Student: The target is a DUF6385 domain-containing protein from Sporomusa: ADTALPISAATITPISASTALPISASAALPISATTITPISADTALPITTNGELLPVSVSLATTDVVFPSLTGITNGGPGFERQVLGLGQWTYGVVNASPSPNNAITYLQISPDGNNWIKDGATYTIAYNGTAALVAGVFLKYARVYYYAQDATNSAVTLNVFFQGNTVG

The starting design is an 84-residue minibinder: SSESELRERMMREALEEFLRFVEKNQPGFDAADRRLMEAYREELVKQIEEDPPERAKRAFLRQVKNQVANILKAKRIAEAKARQ

The two are predicted to dock like this:
Amino acid sequence: ADTALPISAATITPISASTALPISASAALPISATTITPISADTALPITTNGELLPVSVSLATTDVVFPSLTGITNGGPGFERQVLGLGQWTYGVVNASPSPNNAITYLQISPDGNNWIKDGATYTIAYNGTAALVAGVFLKYARVYYYAQDATNSAVTLNVFFQGNTVG
Amino acid sequence: SSESELRERMMREALEEFLRFVEKNQPGFDAADRRLMEAYREELVKQIEEDPPERAKRAFLRQVKNQVANILKAKRIAEAKARQ
């Protein structure tokens, strides 16, 4: 029966030979190599200390939010806020899902502190059954959509609002 | 932790204030409005988790109050049109 040969690193007498030291075992030798733990993907990620750049891949964190439907819009107001500071790119999608013909007027607002808001970008007239995408031209901490009905007198608008983004700009 | 305890307390206070507000306005709501208020409640919970909790509570409740006012005004408009 073969037994594993214990090799102690506390012994400082080196084993030196001009040829490979023969090792024999009847079972697989346990070899621990945390340095050969596979790095995911078919392309290896070599790590070196000789000045070469380390190739890395960027993992996207994404966000996909569906807000509660905004019904009954006539005079409207500001929508639900999002903190966008940790996102590299993001977009509000706004769908005019009104039960009868009426357009929605919308625009993006952004804020550095959640209290002081400015309009950023174009004002959109979203046709009945239409959709618009709203993006910021300036990077600030908070974002929201401001909205109201084009005809606030005779019918109300329903908006379905989506927010989508990721951490890479 | 004390931050976790603050966030839980703010959550309870926000939900209580939300429920009182919905109850106060419930006579004007139909079944669809009540389902929508439940969706708003779920969004409140998410907002408090993402921001400093006092700010998140204040901003969300202001938005919900504005939206309820919109809904009630739209119902008055629809009722007035039906009588024409």
């Amino acid at each position: 029966a073969d037994t594993a040969l214990p090799i102690s690193a506390a012994t400082i007498t080196p084993i030196s030979a001009s040829t490979a030291l023969p090792i024999s075992a009847s079972a697989a030798l346990p070899i621990s190599a945390t340095t050969i733990t596979p790095i995911s993907a078919d392309t290896a990620l070599p790590i070196t200390t000789n000045g070469e750049l380390l190739p890395v891949s960027v993992s996207l964190a994404t966000t996909d939010v569906v807000f509660p439907s905004l019904t009954g819009i006539t005079n409207g107001g500001p929508g639900f806020e999002r903190q966008v500071l940790g996102l590299g790119q993001w977009t509000y999608g706004v769908v005019n899902a009104s039960p009868s013909p009426n357009n929605a007027i919308t625009y993006l607002q952004i804020s550095p502190d959640g209290n002081n808001w400015i309009k950023d970008g174009a004002t959109y007239t979203i046709a009945y059954n239409g959709t618009a995408a709203l993006v910021a031209g300036v990077f600030l901490k908070y974002a929201r959509v401001y909205y109201y009905a084009q005809d606030a007198t005779n019918s109300a608008v329903t908006l379905n609002v989506f927010f989508q983004g990721n951490t890479v700009g | 932790s004390s931050e976790s305890e603050l966030r839980e307390r703010m959550m309870r206070e926000a939900l209580e204030e939300f429920l009182r507000f919905v109850e106060k306005n419930q006579p004007g709501f139909d079944a669809a409005d009540r389902r929508l208020m439940e969706a708003y409640r779920e969004e409140l919970v998410k907002q408090i988790e993402e921001d400093p909790p006092e700010r998140a509570k204040r901003a969300f409740l202001r938005q919900v109050k504005n939206q309820v006012a919109n809904i009630l005004k739209a119902k008055r408009i629809a009722e007035a049109k039906a009588r024409q």

Where do they meet?

Tutor: Binder helices 2 and 3 lie against the target's loops and strands from Pro68 to Arg82, with helix 3 also reaching Tyr142, Tyr147 and Asn154. All structures and outcomes here are computed, not measured.

Student: On helix 3, binder Lys73 touches target Thr74 and hydrogen-bonds to Asn75, while binder Ala74 rests on Gly72. How does K73L/A74E bind compared with the baseline?

Tutor: Far more weakly, by prediction, with no reliable pose. Losing the hydrogen bond or crowding Gly72 could each be responsible.

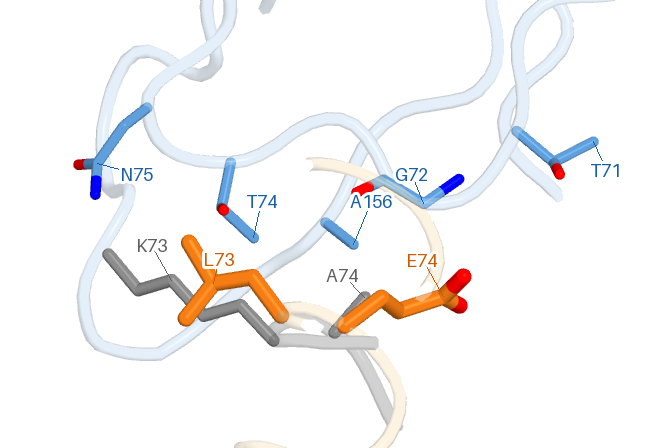
K73L/A74E near target Gly72, Thr74 and Asn75, with old side chains gray, new ones orange and target residues blue. These views use one predicted model apiece and draw its polar contacts as dashes; the text counts only contacts that most of the models share.

Student: Binder Glu50 forms a salt bridge with target Arg82, and binder Asn70 hydrogen-bonds to the Gly76 backbone. Would E50Y/N70T mature affinity?

Tutor: No, predicted affinity erodes sharply and the pose becomes uncertain. This candidate cannot separate the two edits.

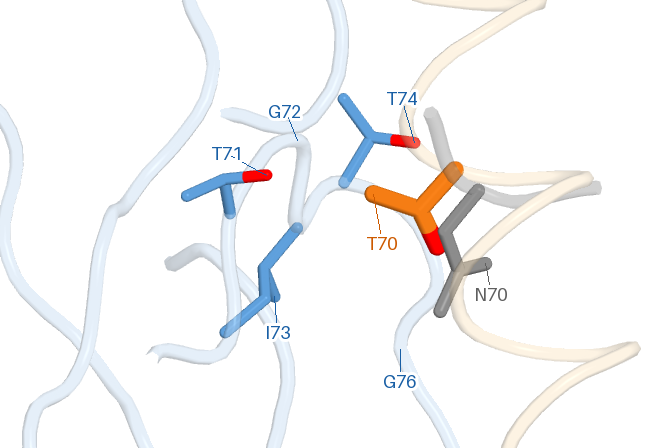
N70T, overlaid on the baseline pose, near target Gly72 to Thr74 and Gly76.

Student: Binder Gln47, on helix 2, hydrogen-bonds to the backbone of target Glu81. Should Q47Y be kept?

Tutor: No, it seems to undermine modelled binding. Tyrosine only grazes Glu81, probably because its rigid ring cannot reproduce the amide's hydrogen bond.

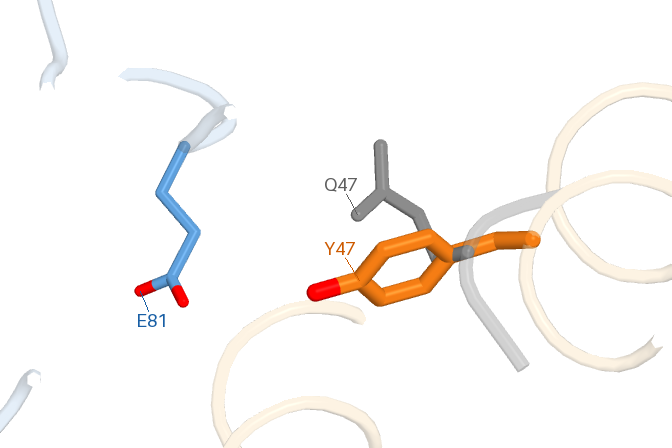
Q47Y beside target Glu81.

Student: Which way would N70T alone move binding, given Asn70's contact with target Gly76?

Tutor: Steeply downward in the prediction, again without a dependable pose, so this edit could account for the earlier pair's result. Short, branched threonine may be unable to reach the loop's backbone.

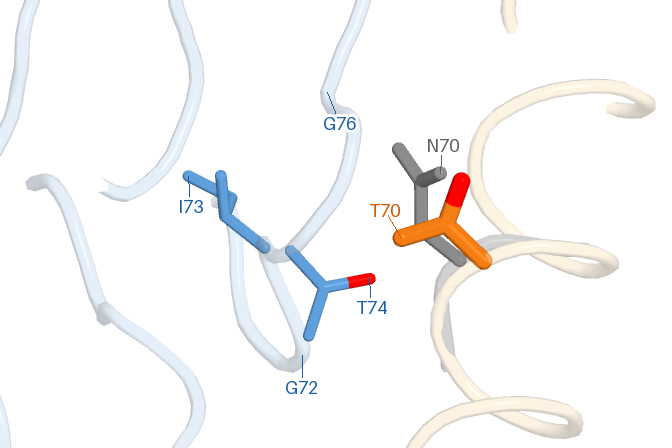
N70T, overlaid on the baseline pose, beside target Gly72, Ile73, Thr74 and Gly76.

Student: Binder Leu36 brushes target Pro68, Ser69 and Thr71, and Lys73 contacts Thr74 and Asn75. Is L36F/K73L beneficial, detrimental or neutral?

Tutor: Strongly detrimental, as computed, with no settled pose. Both candidates containing K73L fare badly, which casts suspicion on it without isolating it.

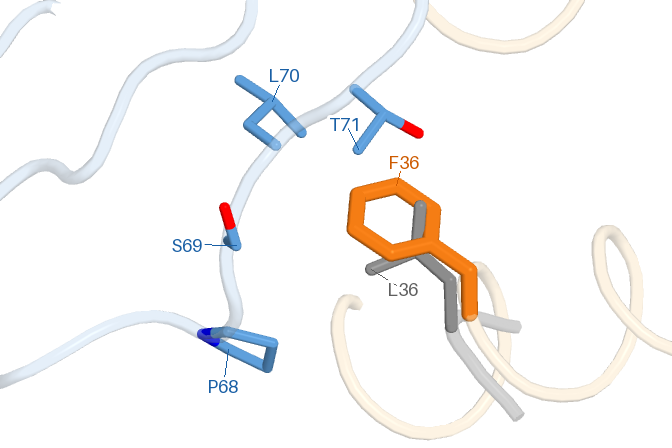
L36F near target Pro68 to Thr71.

Student: N70D swaps the amide contacting target Gly76 for a carboxylate. Is the effect positive, negative or null?

Tutor: Positive in the prediction, and this becomes the baseline. Asp70 lies against target Ile73, Thr74 and Asn75, hydrogen-bonding to the backbone of Thr74, Asn75 and Gly76 and to Thr74's side chain. The loop probably offers a cradle of NH groups suited to an anion. Elsewhere, binder Arg62 gains a salt bridge with Glu81.

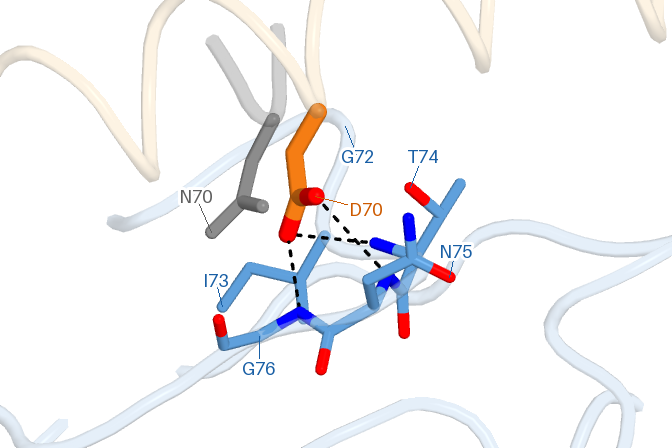
N70D beside target Gly72 to Gly76.

Student: How does D70R bind, with arginine replacing the aspartate in that loop?

Tutor: It is expected to bind far more weakly, and no credible pose emerges. A long, positive hydrogen-bond donor likely mismatches a site rich in donors.

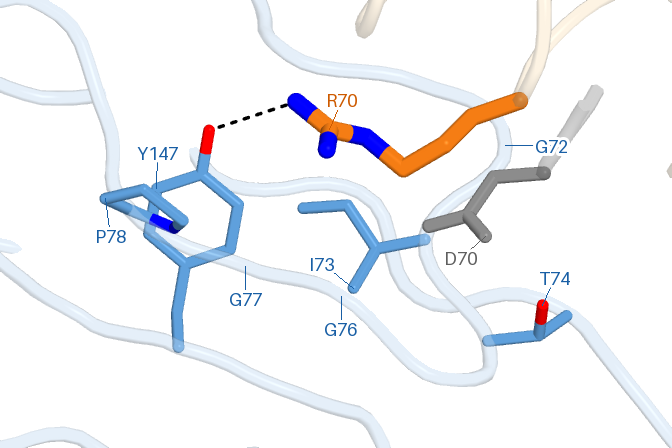
D70R near target Thr74, Gly76, Pro78 and Tyr147.

Student: Binder Glu43 leans on target Phe80, and Lys73 now reaches Ala152's backbone as well as Thr74 and Asn75. Would E43L/K73E mature affinity?

Tutor: No, modelled affinity erodes. Leu43 adds contact with target Phe67 and Pro68, but Glu73 keeps only Thr74. The lost hydrogen bonds may outweigh the added packing, though neither edit is isolated.

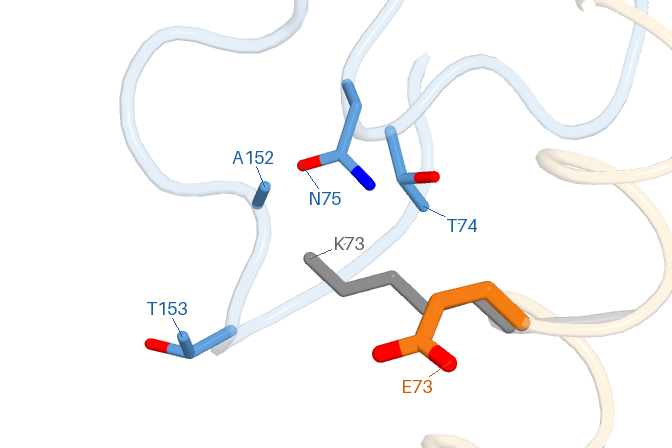
K73E near target Thr74, Asn75, Ala152 and Thr153.

Student: Binder Leu36 skims target Pro68 to Thr71, and binder Gln67 hydrogen-bonds to Thr71's backbone. Should L36H/Q67K go forward?

Tutor: No, it seems to undermine predicted binding severely, leaving the pose unresolved. Lysine may be a poor substitute for an amide that both donates and accepts hydrogen bonds, but histidine could also be responsible.

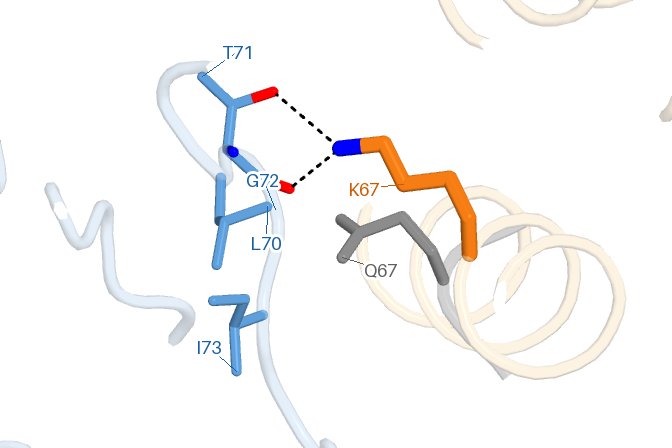
Q67K beside target Leu70 to Ile73.

Student: Binder Arg62 touches target Pro78 and pairs with Glu81, close to the like-charged Arg144. Ala74 sits on Gly72. Which way would R62K/A74M move binding?

Tutor: Far downward, by prediction. Lys62 loses the salt bridge, Met74 meets target Thr74 and Ala156 instead of Gly72, and binder Ile77 loses Thr153 and Asn154. Methionine may wedge the helix away, but the broken bridge could matter too.

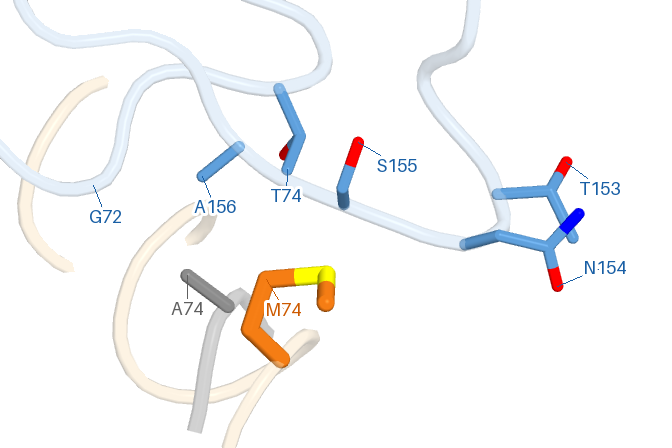
A74M among target Gly72, Thr74 and Thr153 to Ala156.

Student: Binder Lys81, near the end of helix 3, hydrogen-bonds to target Asn154's backbone. Which label fits K81M?

Tutor: Neutral, as modelled, so the baseline keeps lysine. Methionine makes only glancing contact with Asn154, suggesting that this peripheral hydrogen bond contributes little.

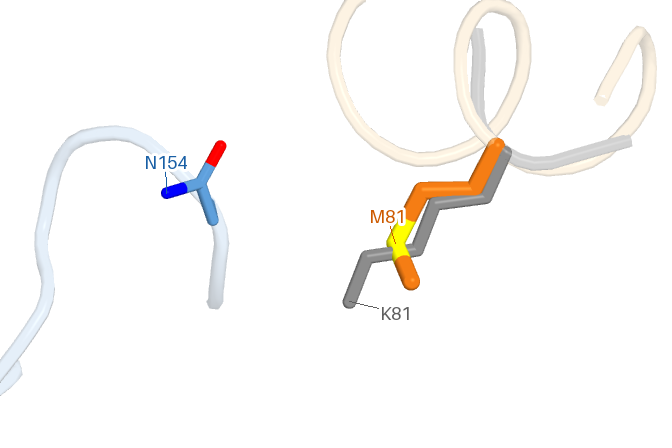
K81M beside target Asn154.

Student: Binder Arg58 hydrogen-bonds to target Asn115, and Asp70 holds the Thr74 to Gly76 loop. What is the effect of R58I/D70E on affinity?

Tutor: Negative, as computed. Ile58 makes no lasting contact. Glu70 keeps the loop hydrogen bonds but loses Ile73, while binder Gln63 and Lys73 lose their bonds to the target backbone at Phe80 and Ala152. The longer acid may shift the helix, or losing Arg58 may be the cost.

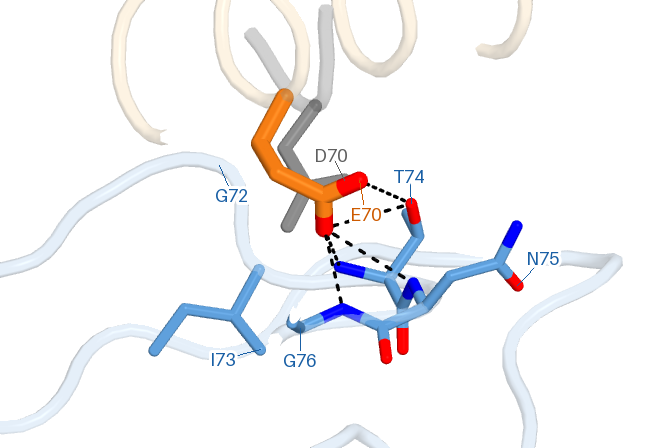
D70E beside target Gly72 to Gly76.

Student: Binder Ala39, on helix 2, rests against target Pro68. How does A39E compare with the baseline?

Tutor: It is predicted to bind more tightly and becomes the baseline. Glu39 only brushes Pro68 and Ser69. Binder Tyr40 and Glu43 move from Phe80 to Pro68, Arg55 gains a hydrogen bond to Gly114's backbone, and Arg62 loses its salt bridge. These contacts don't clearly explain the gain.

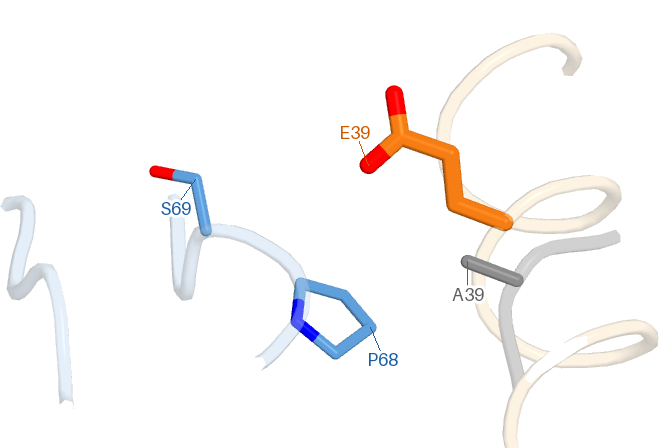
A39E near target Pro68 and Ser69.

Student: Binder Ala56, on helix 3, has no persistent target contact. Would A56L mature affinity?

Tutor: No, computed affinity erodes badly. Leucine makes no stable contact either, so the interface offers no explanation. Its bulk might disturb the binder's own packing.

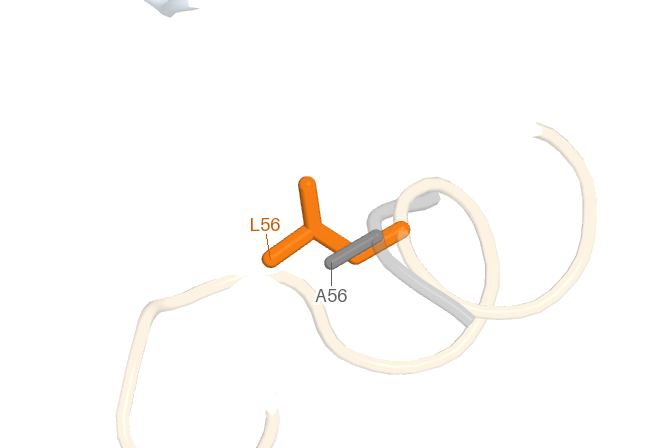
A56L, with no target residue close enough to draw.

Student: Binder Tyr40 lies on target Pro68, and binder Pro52, in the loop before helix 3, lightly touches Gln83 and Tyr142. Should Y40L/P52E be kept?

Tutor: Yes, it seems to boost predicted binding, and it becomes the baseline. Leu40 keeps Pro68, while Glu52 forms a salt bridge with target Lys141 and both touches and hydrogen-bonds to Tyr142. Binder Arg62 regains Glu81, though Glu50 loses Arg82. The new charge pair is a plausible contributor, but the edits share the credit.

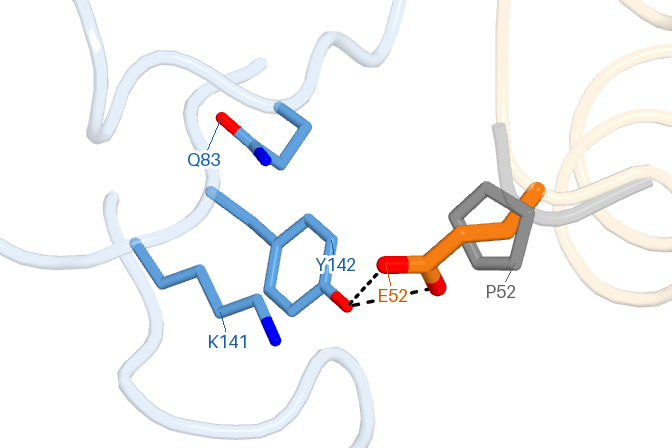
P52E near target Gln83, Lys141 and Tyr142.

Student: Binder Asp70 still hydrogen-bonds along target Thr74 to Gly76. Which way would D70L move binding?

Tutor: Sharply downward in the prediction. Leucine touches only Gly76. It resembles aspartate in shape but cannot hydrogen-bond, so polar bonding is probably what this loop rewards.

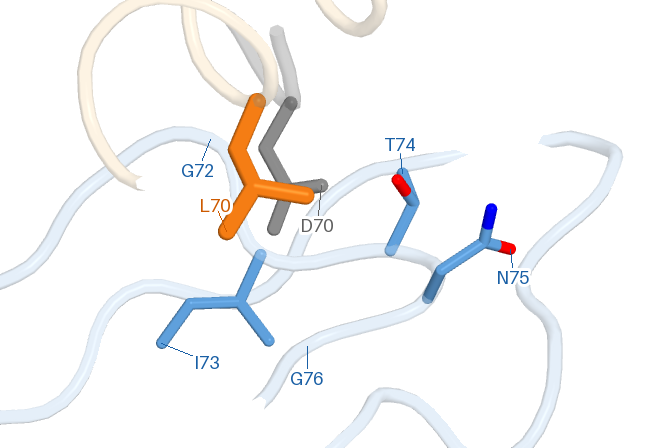
D70L beside target Gly72 to Gly76.

Student: Which design is best overall?

Tutor: The one carrying A39E/Y40L/P52E/N70D, with a confidently modelled interface and far better predicted binding than the start: SSESELRERMMREALEEFLRFVEKNQPGFDAADRRLMEELREELVKQIEEDEPERAKRAFLRQVKNQVADILKAKRIAEAKARQ

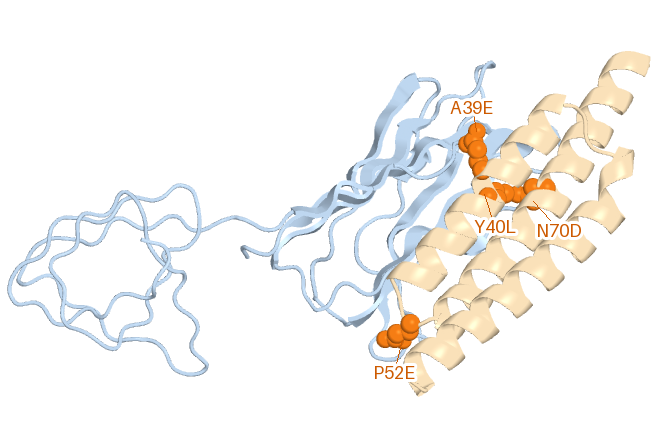
The final complex, with the target pale blue, the binder pale orange and side chains that differ from the start as orange spheres.

Student: What does this target want from a binder?

Tutor: The predictions most clearly favor aspartate at binder position 70, facing the backbone of target Thr74 to Gly76. Threonine, arginine and leucine there are much worse.

Along the same helix, they favor keeping Arg55 and Arg62 against target Glu81, Phe60 on Phe80, Gln63 and Gln67 for backbone hydrogen bonds, Lys73 by Asn75, a small Ala74 over Gly72, and Ile77 on Thr153 and Asn154. That advice rests on contacts and paired edits, so it is less certain.

Elsewhere they favor Glu39 and Leu40 by target Pro68, and an acid at binder position 52 facing Lys141 and Tyr142, with Leu40 and Glu52 supported only as a pair. Binder position 81 tolerates methionine, but the predictions argue against tyrosine at 47 and against bulk at 56, even though that position makes no steady contact with the target.